# Reading substitutions at a nanobody interface with a DUF721 protein

The target was a DUF721 domain-containing protein from a Patescibacteria bacterium, possibly a single domain of it, and the binder was a 112-residue nanobody. All structures and binding changes described here were computed, and none was checked by experiment.

Target sequence: MLDIKTLLEKTIKKHGFNKKIAEKKVKEVFSQVVEQLFDKGLAYRVKPMNIKEGYLTVASLSDSSIEQIKIKEAKIISKINQELGEDIVKNIKYLS

Starting nanobody: EVQLVESGGGLVQAGGSLRLSCVASGIISSDGSMAWYRQPPGNERDWVATILALGTRYADSVKGRFTVSRDNAKNTLYLQMNSLEPEDTATYYCWDAKRDIWGQGTLVTVSS

Residues are numbered sequentially along each chain, without an antibody numbering scheme. The starting nanobody lay across a target helix and a neighbouring strand. Its Ser33 (CDR1), Thr50 (CDR2) and Ala97 (CDR3) surrounded target Ala74 on the helix. From the framework, Trp47 rested against target Lys70 and Ile71, and Tyr37 hydrogen-bonded to the Ile71 backbone.

CDR2 also reached target Lys90, Asn91 and Ile92, where a loop runs into the strand. In CDR3, Trp95 leaned on target Lys75, and Asp100 formed a salt bridge with it. Binder Asp31 and Asp60 sat near like charges, target Asp87 and Glu67 respectively.

Each variant was made from the reference, meaning the best design so far, and compared with it.

## 1. L54D

L54D was likely a large setback for binding. In CDR2, Leu54 had packed against target Tyr55 and Lys90, while its backbone hydrogen-bonded to Lys90 and Asn91. With aspartate, the complex could not be modelled reliably. An acid might seem a good partner for lysine, but leucine probably supplied a nonpolar surface for the tyrosine ring and the lysine's hydrocarbon stem.

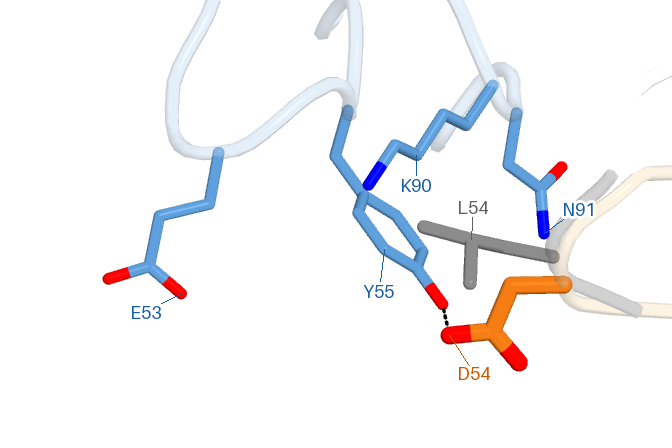
L54D near target Tyr55, Lys90 and Asn91, with the old side chain in gray, the new one in orange and target residues in blue. Each close-up shows one of several predicted models, with close polar atoms joined by dashes; a bond that most other predictions lack is treated as absent in the text.

## 2. L52D

When the binder took on L52D, its predicted engagement with the target was severely impaired. Leu52, also in CDR2, had lain between target Ile77 on the helix and Asn91 on the strand. No dependable binding arrangement emerged for aspartate, perhaps because a charge beside isoleucine gives up water and gets little in return.

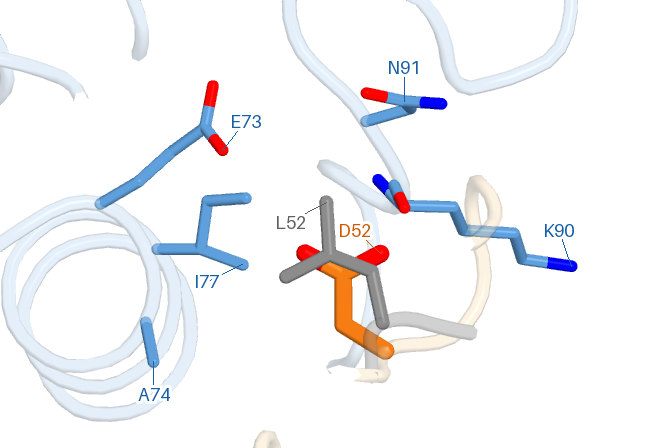
L52D overlaid on the reference pose, near target Ile77 and Asn91.

## 3. L52V

With L52V in place, the binder was predicted to outbind the reference. Valine kept leucine's contacts with target Ile77 and Asn91, and binder Arg57 gained packing against target Lys70 and Tyr94. The shorter side chain, still nonpolar, may have let CDR2 settle more closely. L52V was carried forward into the new reference.

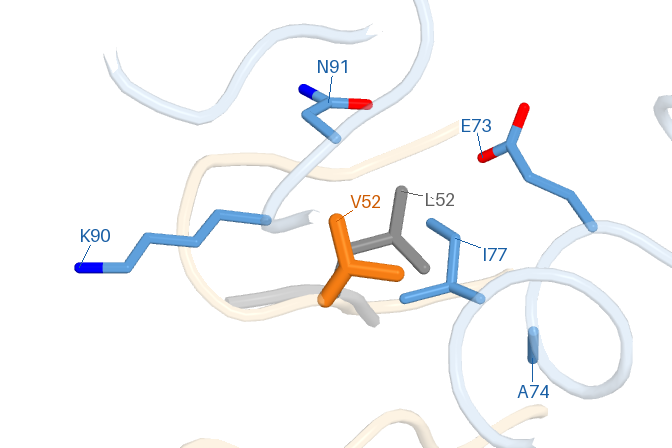
L52V among target Glu73, Ala74, Ile77, Lys90 and Asn91.

## 4. V52E

The V52E variant showed a large loss of predicted affinity. Where valine had fitted against target Ile77 and Asn91, glutamate left the binder's placement uncertain. It reaches farther than aspartate, but the extra length evidently did not make an acid acceptable here.

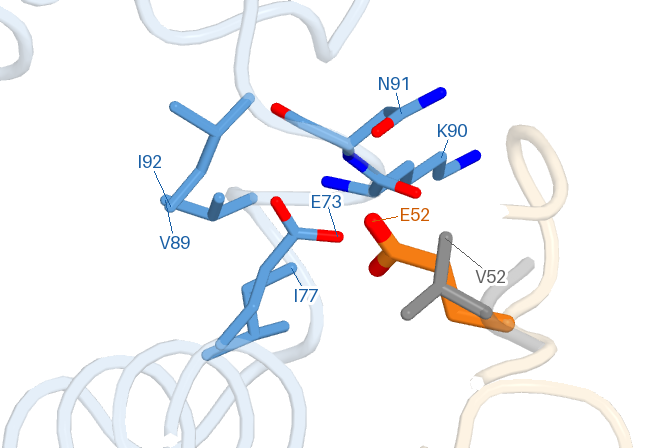
V52E overlaid on the reference pose, near target Ile77, Lys90 and Asn91.

## 5. V52K

Predicted affinity for the V52K variant fell sharply. Lysine put the opposite charge in valine's place beside target Ile77 and Asn91, and again no trustworthy complex resulted. Since both signs fared badly, the likely problem was charge itself in a spot suited to hydrocarbon. Val52 stayed.

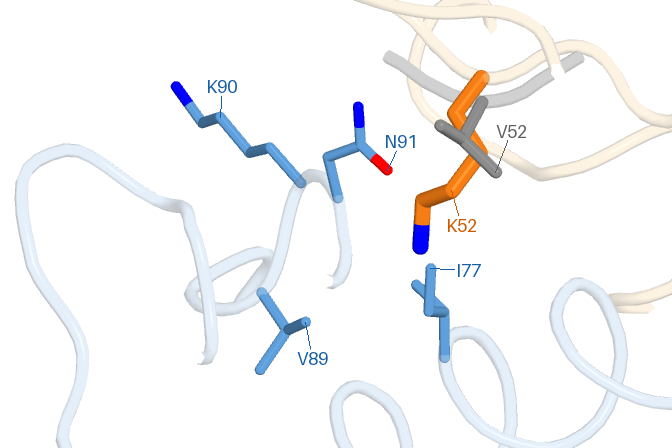
V52K overlaid on the reference pose, near target Ile77, Val89, Lys90 and Asn91.

## 6. R57Y

Following R57Y, the binder was expected to bind much more weakly. Arg57 in CDR2 had formed a salt bridge with target Glu73, hydrogen-bonded to Asn91 and the Ile92 backbone, and packed against Lys70, Glu73 and Tyr94. The tyrosine variant had no well-defined position on the target. A rigid, neutral ring probably could not replace a flexible, charged group linking helix and strand.

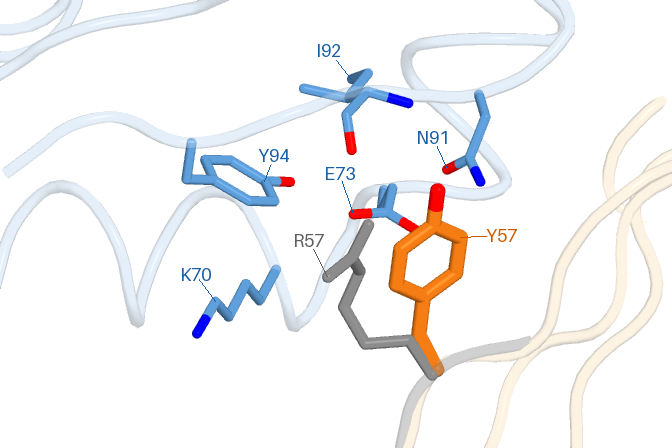
R57Y overlaid on the reference pose, near target Lys70, Glu73, Asn91, Ile92 and Tyr94.

## 7. R57M

R57M was likely a major setback as well, yielding no reliable model of the complex. Methionine offers much of arginine's flexible reach, but it can neither pair with the charge of target Glu73 nor donate side-chain hydrogen bonds. Together with the tyrosine result, this suggested that arginine's guanidinium tip was the important feature.

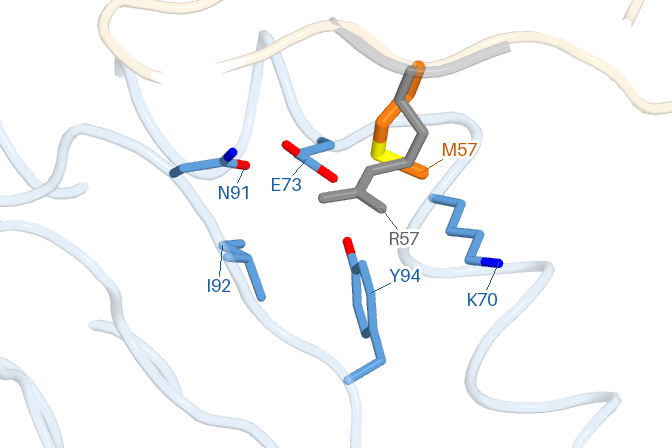
R57M among target Lys70, Glu73, Asn91, Ile92 and Tyr94.

## 8. T50E

Once the binder took on T50E, its modelled engagement was badly impaired. Thr50 had rested on target Ala74, and the glutamate variant could not be placed with confidence. The longer side chain may have crowded the helix while bringing a negative charge toward target Glu73.

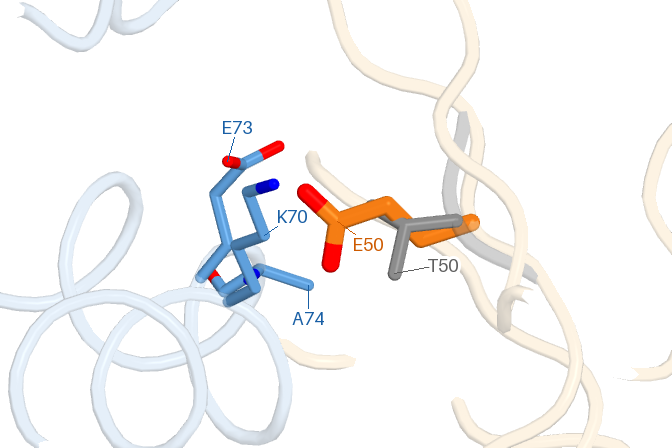
T50E overlaid on the reference pose, near target Lys70, Glu73 and Ala74.

## 9. A97I

With A97I in place, the binder appeared in the predictions to fall far short of the reference. Ala97 in CDR3 had touched target Ala74, whereas isoleucine gave no convincing bound structure. Two alanines in contact hold their backbones close together, so there was probably no room for a branched side chain.

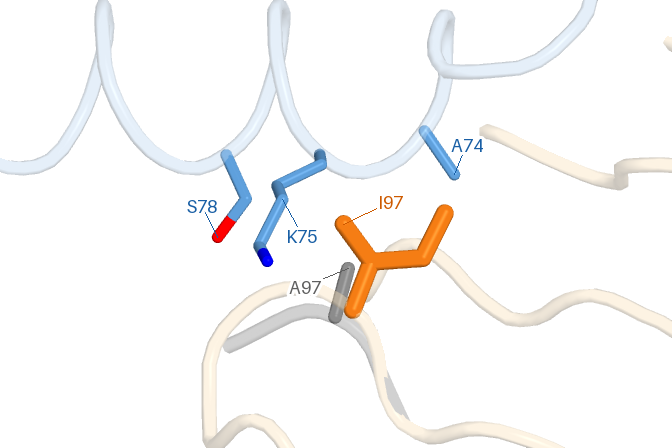
A97I overlaid on the reference pose, near target Ala74, Lys75 and Ser78.

## 10. A35Y

The A35Y variant brought a steep loss of predicted affinity. Ala35, at the end of CDR1, had only grazed target Ala74. Such light contact can look like a gap to fill, but tyrosine left the binding geometry unresolved. Its ring was probably too large for the space under the helix.

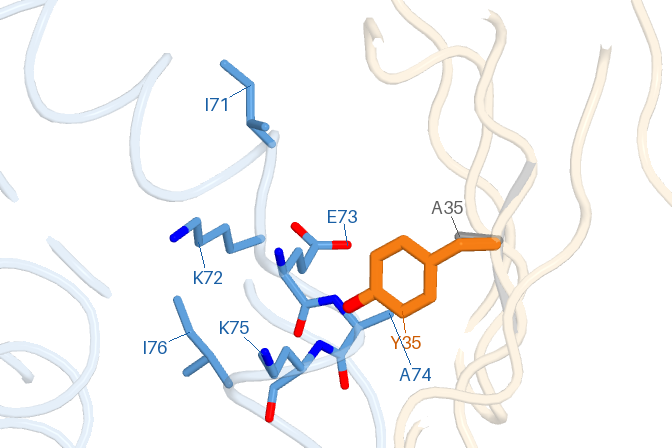
A35Y overlaid on the reference pose, near target Ile71, Glu73, Ala74 and Lys75.

## 11. T50V

Predicted affinity for the T50V variant dropped a long way, and no reliable complex was found. Valine has nearly threonine's shape, with a methyl replacing the hydroxyl, so the packing on target Ala74 did not explain the result. The hydroxyl may have mattered within the nanobody, since Thr50 showed no hydrogen bond to the target.

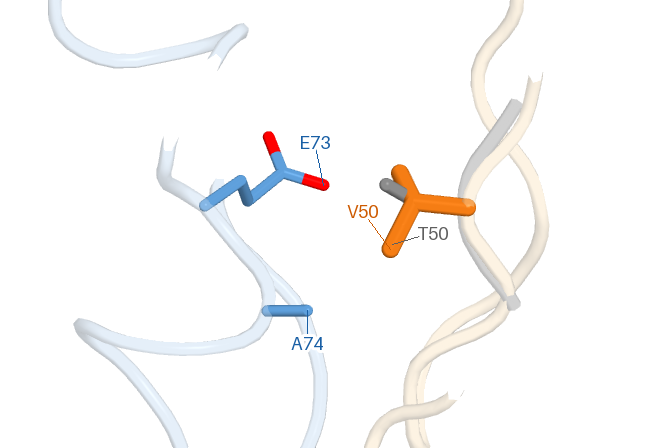
T50V overlaid on the reference pose, near target Glu73 and Ala74.

## 12. W95Y

Following W95Y, the binder was predicted to bind much more strongly. In the reference, Trp95 of CDR3 had pressed on target Ala74 and Lys75, while tyrosine only brushed Lys75. Meanwhile, the backbone of binder Ala97 gained a hydrogen bond to target Ser78.

The smaller ring may have allowed CDR3 to sit better against the helix, so that less contact at one residue benefited its neighbour. W95Y joined L52V in the new reference.

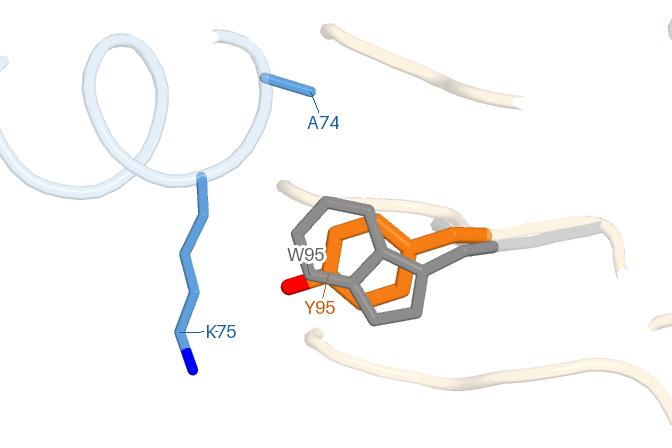
W95Y beside target Ala74 and Lys75.

## 13. S33W

S33W was likely a severe setback for binding. Ser33 in CDR1 had sat directly against target Ala74, and with tryptophan the binder found no credible placement. The bulky indole probably could not fit where serine had allowed a close approach.

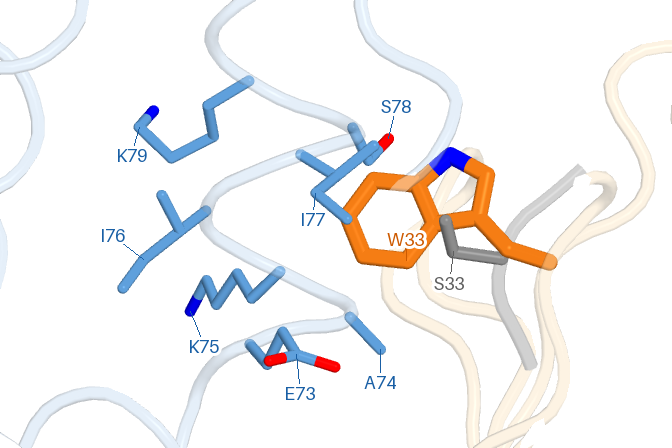
S33W overlaid on the reference pose, near target Ala74, Ile77 and Ser78.

## 14. S33V

When the binder took on S33V, its predicted engagement was impaired, though less than with tryptophan. Valine kept the contact with target Ala74 and added one with Ile77, but binder Val52 lost its own packing on Ile77. Even modest extra bulk seemed to displace a useful neighbour, so Ser33 stayed.

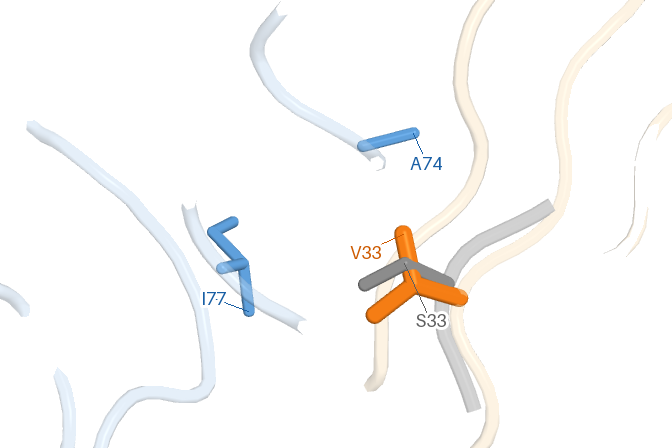
S33V beside target Ala74 and Ile77.

## 15. A35P

With A35P in place, the binder was computed to underperform the reference by a wide margin. Proline packed against target Ala74 more fully than alanine had, so the contacts did not account for the loss. Proline restricts the backbone and lacks an amide hydrogen, which may have disturbed the nanobody's own strand.

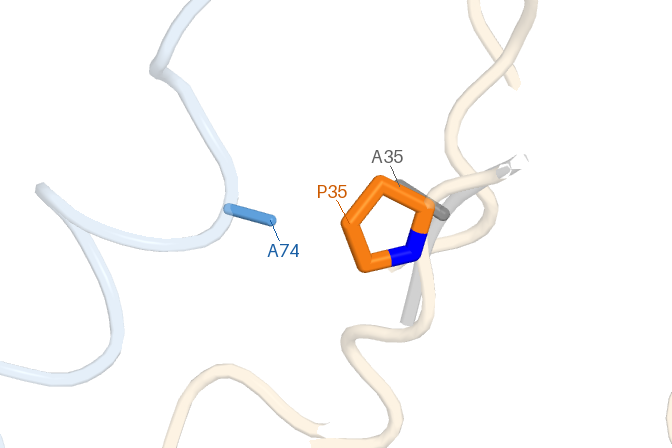
A35P beside target Ala74.

## 16. A35M

The A35M variant gave a large loss of predicted affinity. Alanine's light touch on target Ala74 gave way to an uncertain complex, despite methionine's flexibility. Tyrosine, proline and methionine all exceed alanine in size, so limited room was a plausible shared cause.

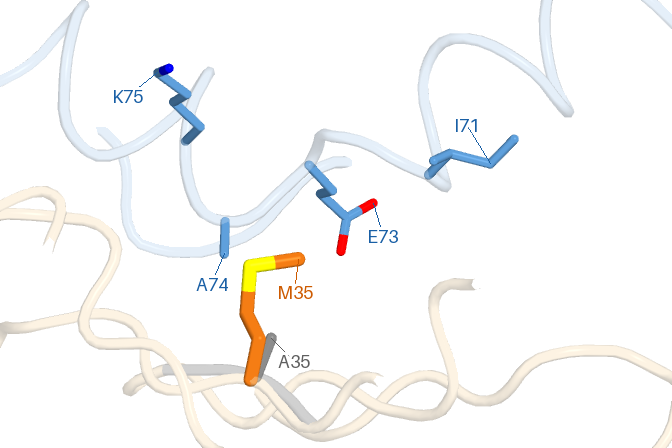
A35M overlaid on the reference pose, near target Ile71, Glu73, Ala74 and Lys75.

## 17. T50D

Predicted affinity for the T50D variant went down steeply, with no dependable bound structure. Aspartate is close to threonine in size, but would place a charge against target Ala74 and near Glu73. With glutamate and valine also disfavored, the position seemed to need threonine's combination of compact shape and uncharged polarity.

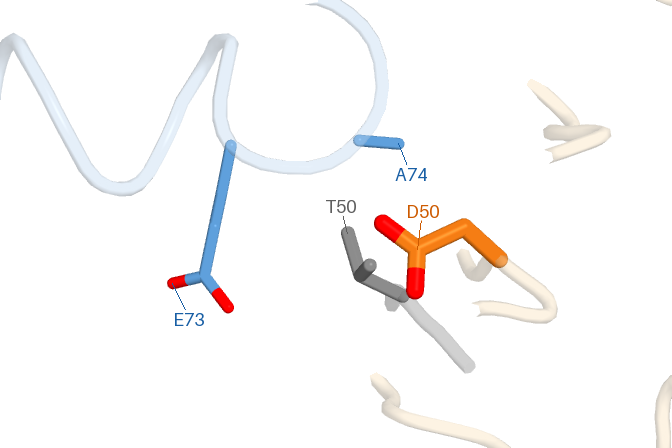
T50D beside target Glu73 and Ala74.

## 18. Y95F

Following Y95F, the binder was expected to bind about as strongly as before. Phenylalanine packed against target Lys75, which tyrosine had only skimmed, without a clear benefit. The hydroxyl therefore seemed dispensable, and the advantage over tryptophan probably came from the smaller ring. The reference kept Tyr95.

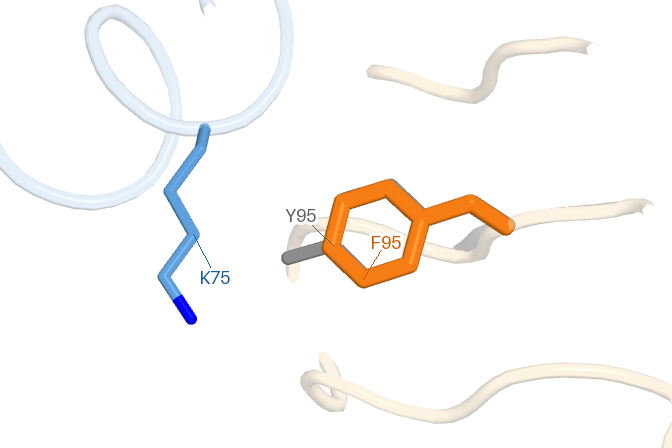
Y95F beside target Lys75.

## The resulting design

The best design carried L52V and W95Y. It was predicted to bind far better than the starting nanobody, and its interface was modelled with confidence.

Final nanobody: EVQLVESGGGLVQAGGSLRLSCVASGIISSDGSMAWYRQPPGNERDWVATIVALGTRYADSVKGRFTVSRDNAKNTLYLQMNSLEPEDTATYYCYDAKRDIWGQGTLVTVSS

The backbones of binder Ala97 and Lys98 now both hydrogen-bonded to target Ser78, whereas Lys98 had originally bonded to Gln82. The Leu54 backbone also reached target Tyr55, and the salt bridge from Asp100 to target Lys75 was no longer seen.

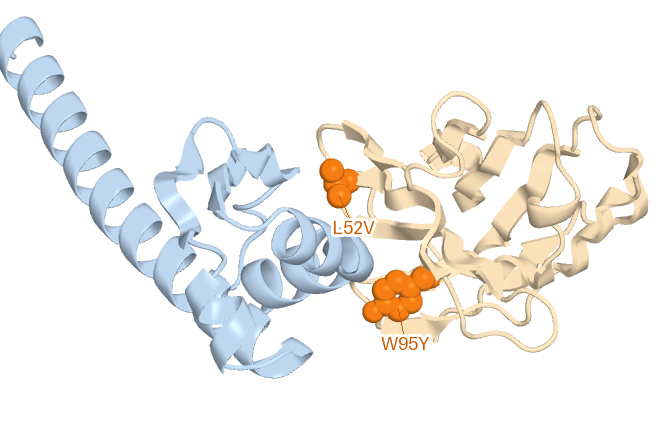
The whole final complex, with the target in pale blue, the binder in pale orange and the side chains that differ from the start as orange spheres.

## What this target wants from a binder

Around target Ala74, the predictions favored small binder side chains: Ser33, Ala35, Thr50 and Ala97. Every replacement tried there lowered predicted affinity, even the similarly shaped valine at position 50. Nearby, at binder position 95, tyrosine or phenylalanine was preferable to tryptophan.

In CDR2, the predictions favored a compact nonpolar residue at position 52 against target Ile77, with valine ahead of leucine. They also favored keeping Leu54 against target Tyr55 and Lys90, and Arg57 for its salt bridge to Glu73 and its hydrogen bonds to the strand. Framework Tyr37 and Trp47 held their contacts in the final design but were never varied.

The changes to avoid, by these predictions, were added bulk around target Ala74, acids at binder positions 50 and 54, either charge at 52, and loss of the arginine at 57. Both predicted gains came from trimming a side chain while keeping its chemical character, which appeared to let neighbouring residues reach the target.